Side-chain changes in a minibinder against an Amycolatopsis DUF3558 domain-containing protein

Target sequence: MSSNPGSGADVFAGLNACQVVEQLTTGQGFGPGENISRRNECDATKDDFATYGLALDPVQGLTEFAAANDGEVSLSVNERNALQANIPTGGCAIAMEVGDHARAMVTVSMARYSQDSEACPNARAFAEKVEPLLPQSR

Starting 65-residue binder: EEEEEEEEEEEEEEELEKEFRDFRKRQLRLFTQHPGSIKIFMEIIKSDPEMAEEFKKYEEYKAKQ

The site on the DUF3558 protein comprised strands and their neighbouring loops. The binder's first helix lay across the strands, near target Thr51, Thr107 and Ser109. Its second helix met target Asn69 and the Ile87–Thr89 stretch, and its third reached Thr89 and Tyr113. All structures and binding outcomes described here were computed, not measured in a laboratory. Every mutation was made in the binder, on the running best.

(1) P35Y+Y58F+Y61F ranked about the same as the start and was not kept. In the loop after the first helix, Tyr35 added a hydrogen bond to target Arg39 and packing against Gln60. In the third helix, Phe58 reached target Tyr113 while Phe61 drew away from it. Gains and losses may have cancelled.

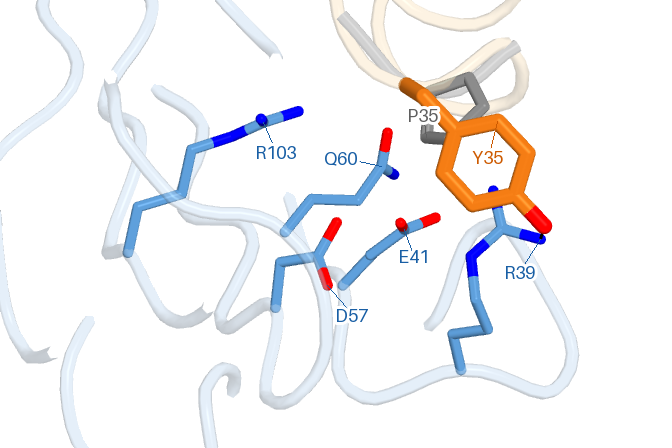
P35Y near target Arg39, Gln60 and Arg103, with the old side chain gray, the new one orange and target residues blue. Dashes in these pictures mark polar contacts in a single prediction; the discussion ignores those that don't recur across predictions.

(2) R24K+P35Y+Y61F ranked better and became the running best. In the first helix, Lys24 kept arginine's hydrogen bond to the target's Met110 backbone but traded contacts with Ala111, Arg112 and Tyr113 for a salt bridge to Asp116. Tyr35 behaved as before, and Phe61 packed against target Tyr113. Comparison with design 1 suggested that the benefit came from Lys24, from retaining Tyr58, or both.

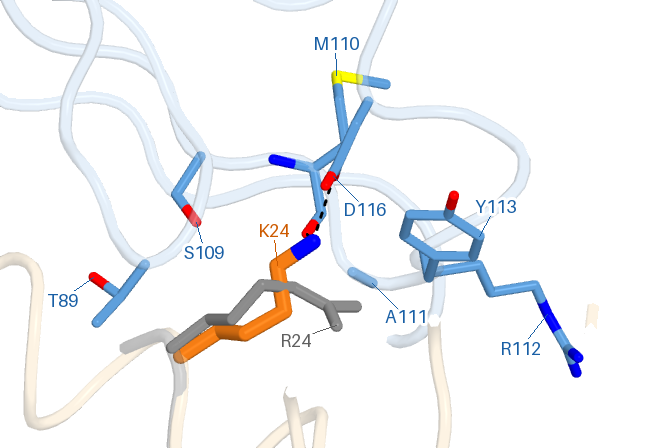
R24K near target Met110, Tyr113 and Asp116.

(3) R29K+K39Q+Q65E lowered predicted affinity sharply. Arg29, in the first helix, had formed salt bridges with target Glu34 and Asp43. Lys29 made neither, perhaps because its shorter side chain and single amino group could not span both acids. Gln39, in the second helix, lost a hydrogen bond to the target's Ala67 backbone, and the terminal Glu65 only grazed target Tyr113.

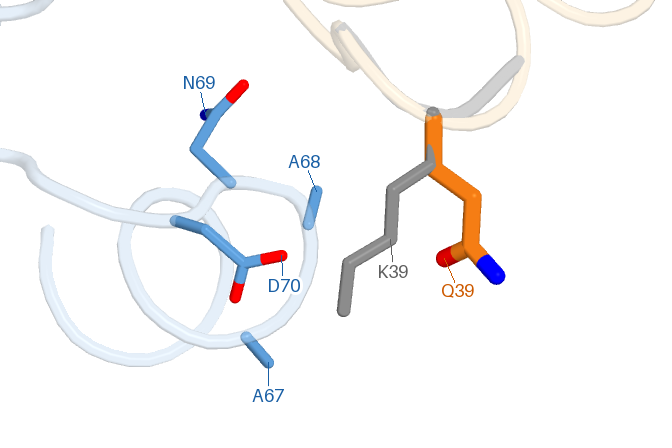
K39Q near target Ala67, Ala68 and Asp70.

(4) L28M+Y58E ranked far worse. Over the strands, Met28 exchanged leucine's contact with target Thr51 for Ile87 and Gly91. Glu58 hydrogen-bonded to target Tyr113 but lost tyrosine's bond to Asp116. Placing an acid near that aspartate may have been costly.

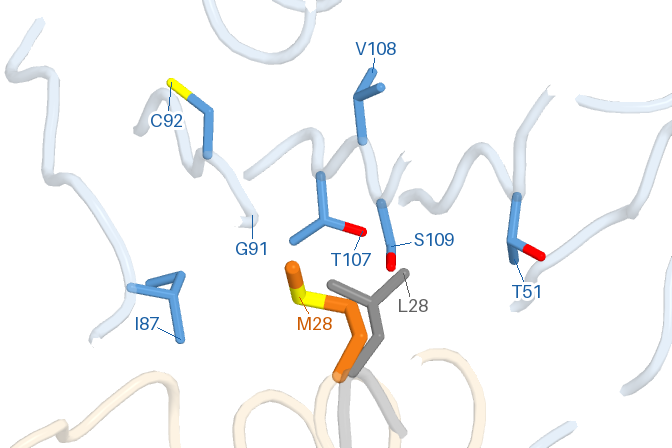
L28M among target Thr51, Ile87, Gly91 and Ser109.

(5) With R21F+L28D, predicted affinity rose, and both mutations were carried forward. Arg21, in the first helix, had paired with target Asp48 but sat near the like charge of Arg112. Phe21 instead packed against target Thr45, Ala50, Met110 and Ala111, a largely nonpolar patch suited to a ring. Asp28 replaced leucine's packing with a hydrogen bond to target Ser109. Neither mutation was tested alone.

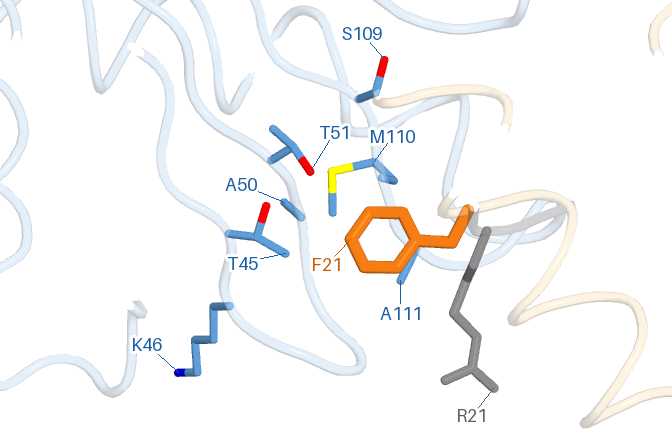
R21F near target Thr45, Ala50, Met110 and Ala111.

(6) E14D+F21L+K25Y, all in the first helix, ranked far worse. The shorter Asp14 lost the salt bridge to target Arg112, and Leu21 reached only Ala111 of the patch that phenylalanine had covered. Tyr25 packed against target Thr45 but lacked lysine's hydrogen bond to it.

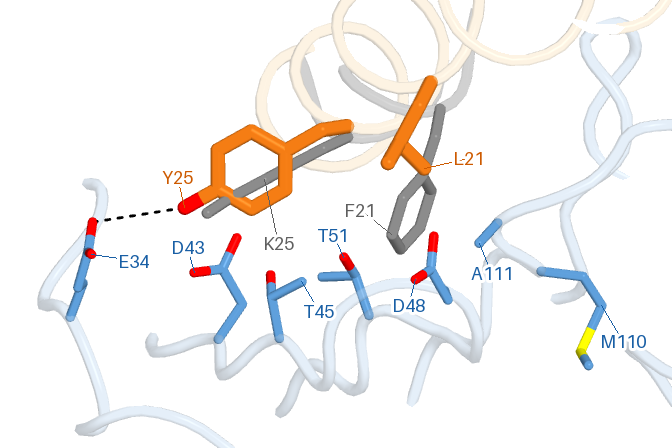
F21L and K25Y near target Thr45, Thr51 and Ala111.

(7) E17L+D28F caused a large fall in predicted affinity. Glu17, in the first helix, had rested on target Arg112 and hydrogen-bonded to the Tyr113 backbone, whereas Leu17 made no lasting contact. Phe28 packed broadly across the strands but could not hydrogen-bond to target Ser109. Binder Phe21 also left target Ala50 and Met110, suggesting that the added bulk displaced the helix.

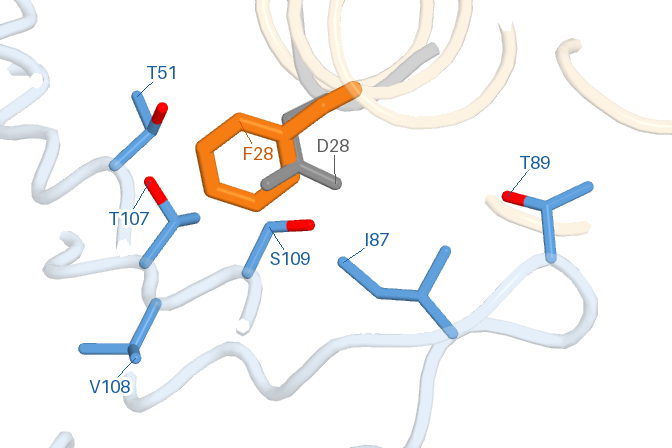
D28F among target Thr51, Ile87, Thr107 and Ser109.

(8) F21M+R29P ranked far worse. The complex could not be modelled reliably, so the new contacts were unknown. The mutations removed both the ring at position 21 and the arginine bridging target Glu34 and Asp43, and proline may also have distorted the first helix.

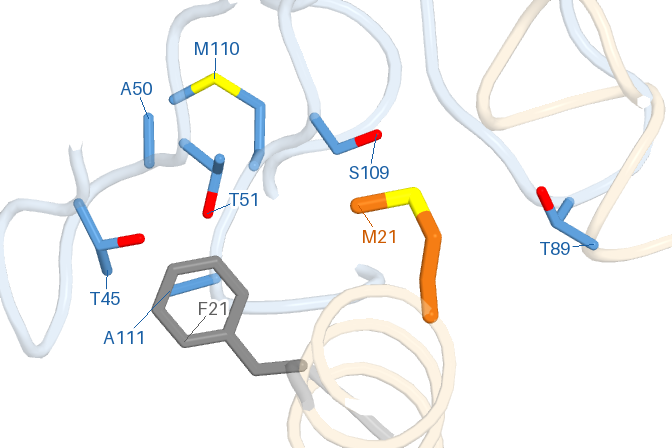
F21M laid onto the earlier design's pose, near target Thr45, Ala50 and Met110.

(9) Q27A+K39P ranked better and became the running best. Ala27, in the first helix, packed against target Thr89 as glutamine had. Pro39, like the lysine by this stage, only brushed the target around Ala68. Binder Phe61 regained target Tyr113, but the contacts did not clearly explain the gain. Alanine favors helices and proline is often accommodated in a helix's first turn, so the binder's fold may have benefited.

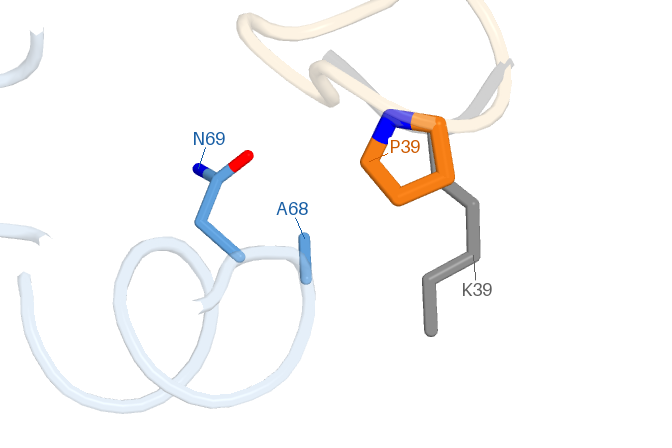
K39P beside target Ala68 and Asn69.

(10) Predicted affinity fell steeply with E17K+K62I. Lys17 gained a salt bridge to target Asp48, but lost the hydrogen bond to the Tyr113 backbone and brought positive charge next to Arg112. In the third helix, Ile62 still packed against target Tyr113, which made the charge reversal the more evident suspect.

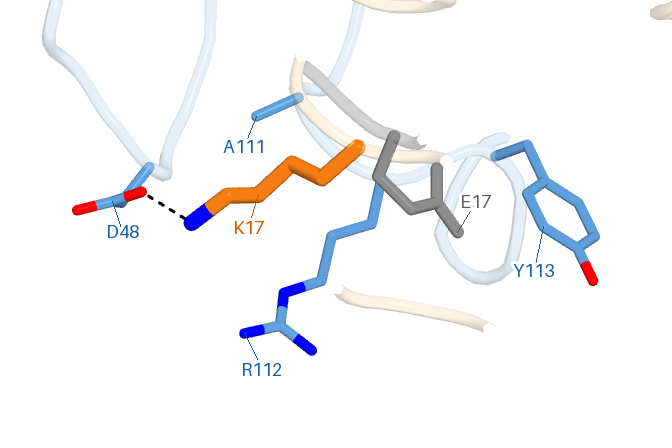
E17K near target Asp48, Arg112 and Tyr113.

(11) K24R+D28Y+P39R ranked far worse. Arg24 recovered its original contacts at the expense of the salt bridge to target Asp116. Tyr28 hydrogen-bonded to target Asp43 instead of Ser109, and binder Phe21 again left target Ala50 and Met110. Arg39 gained a salt bridge to target Asp70, which evidently did not compensate.

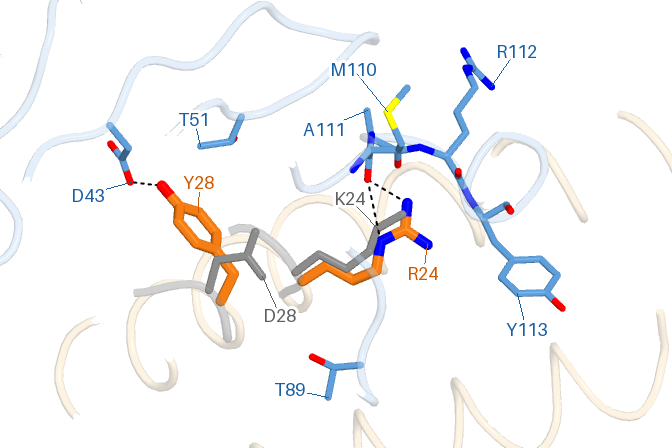
K24R and D28Y near target Asp43, Thr51, Met110 and Arg112.

(12) F55M+E59N, both in the third helix, left predicted affinity essentially unchanged and was not kept. Met55 preserved packing against target Thr89 and added Pro88, while Asn59 lost only a marginal contact with Pro88. A flexible nonpolar side chain seemed an adequate substitute for the ring.

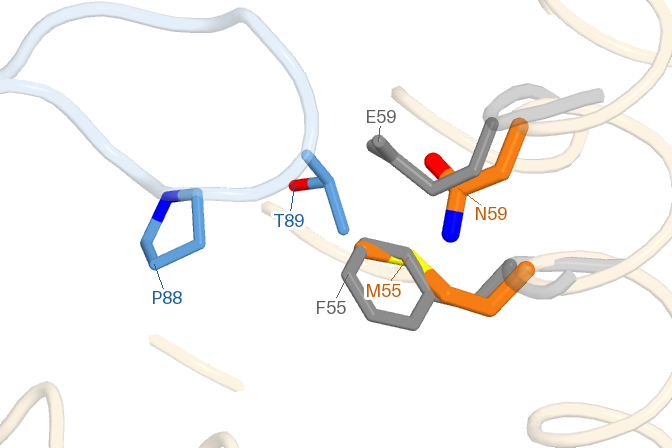
F55M and E59N beside target Pro88 and Thr89.

(13) F41L+Y58W ranked level with the running best, which was retained. In the second helix, Leu41 largely gave up phenylalanine's packing on target Ile87, Pro88 and Thr89. Trp58 lost the hydrogen bond to target Asp116 but covered both Thr89 and Tyr113, possibly offsetting these losses.

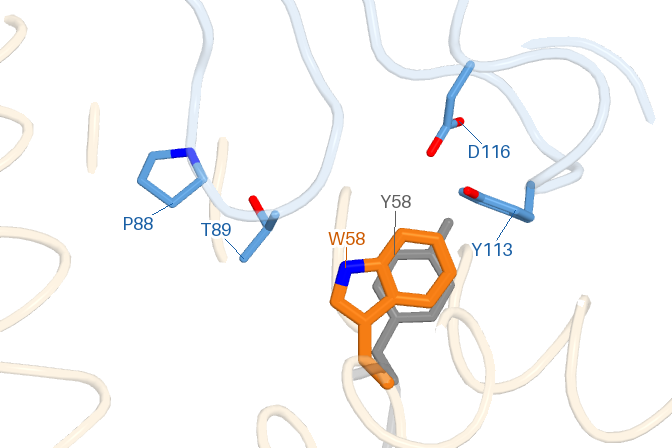
Y58W near target Thr89, Tyr113 and Asp116.

(14) M42W+F61L ranked far worse. Trp42, in the second helix, still packed against target Pro88, and Leu61 against Tyr113. Binder Lys25 and Lys62 lost packing on target Thr51 and Tyr113, respectively, but other contacts formed, and the size of the drop remained unexplained.

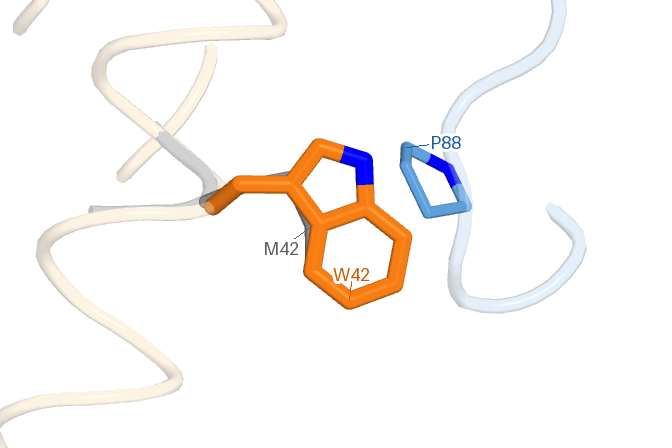
M42W beside target Pro88.

(15) K24N+D28Y+Y58R lowered predicted affinity greatly. The short, neutral Asn24 lost both the bond to the target's Met110 backbone and the salt bridge to Asp116. Tyr28 again bonded to target Asp43 rather than Ser109, and binder Phe21 slipped off target Ala50. Arg58 hydrogen-bonded to the target's Thr89 backbone instead of Asp116.

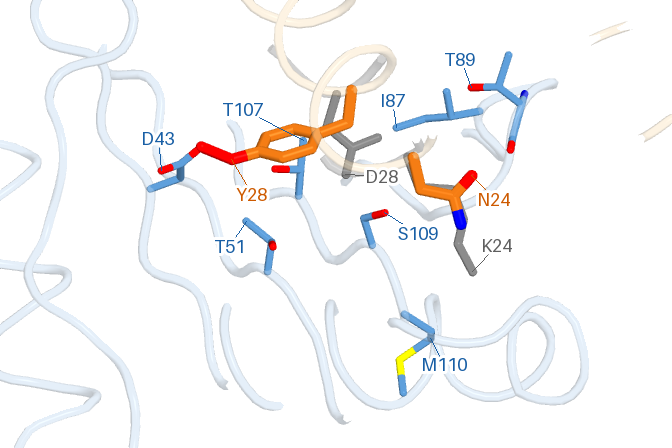
D28Y and K24N near target Asp43, Thr51, Ser109 and Met110.

(16) F21R+Y35N+Y58D ranked far worse. Arg21 traded most of the ring's packing for a salt bridge to target Asp48 and renewed proximity to Arg112. Asn35 hydrogen-bonded to target Gln60 but lost Arg39. Asp58 scarcely reached target Tyr113 and made no bond to Asp116.

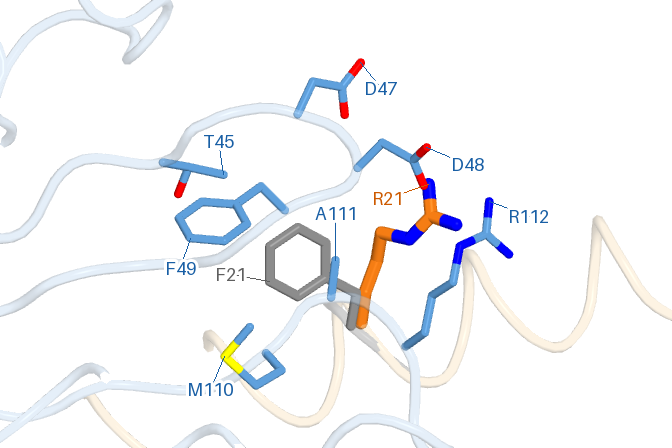
F21R near target Asp48, Met110, Ala111 and Arg112.

Design 9 was the best overall. It carried R21F+R24K+Q27A+L28D+P35Y+K39P+Y61F and ranked far better than the start, with a confidently predicted interface.

Final binder: EEEEEEEEEEEEEEELEKEFFDFKKRADRLFTQHYGSIPIFMEIIKSDPEMAEEFKKYEEFKAKQ

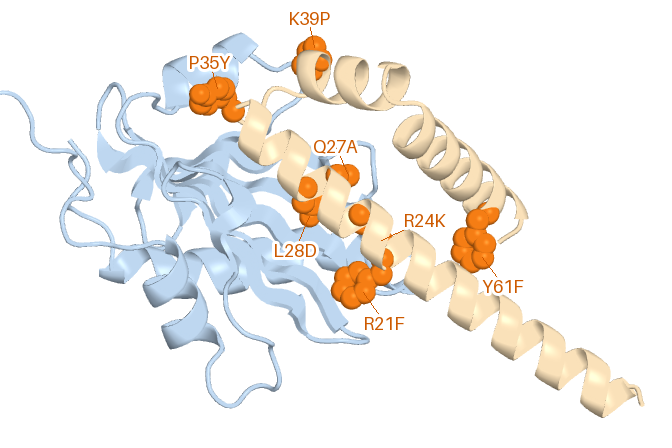
The final complex, with the target pale blue, the binder pale orange and side chains that differ from the start as orange spheres.

Because mutations always came in groups, preferences at single positions were inferences. The predictions favored a first helix that carried most of the interface: an acid at 17 beside target Arg112, phenylalanine at 21 on the Ala50 and Met110 patch, lysine at 24 for Asp116, a small hydrogen-bond acceptor at 28 for Ser109, and arginine at 29 for Glu34 and Asp43. Binder Phe31, never varied, packed against target Ile87, Ala93 and Met105.

Beyond that helix, the favored design had tyrosine at 35 against target Arg39, small or constrained residues at 39, and aromatic rings at 58 and 61 against target Tyr113. Positions 41, 55 and 59 appeared more tolerant. The predictions argued against positive charge near target Arg112, bulky rings at 28, charged residues at 58, and replacing binder Phe21 or Arg29.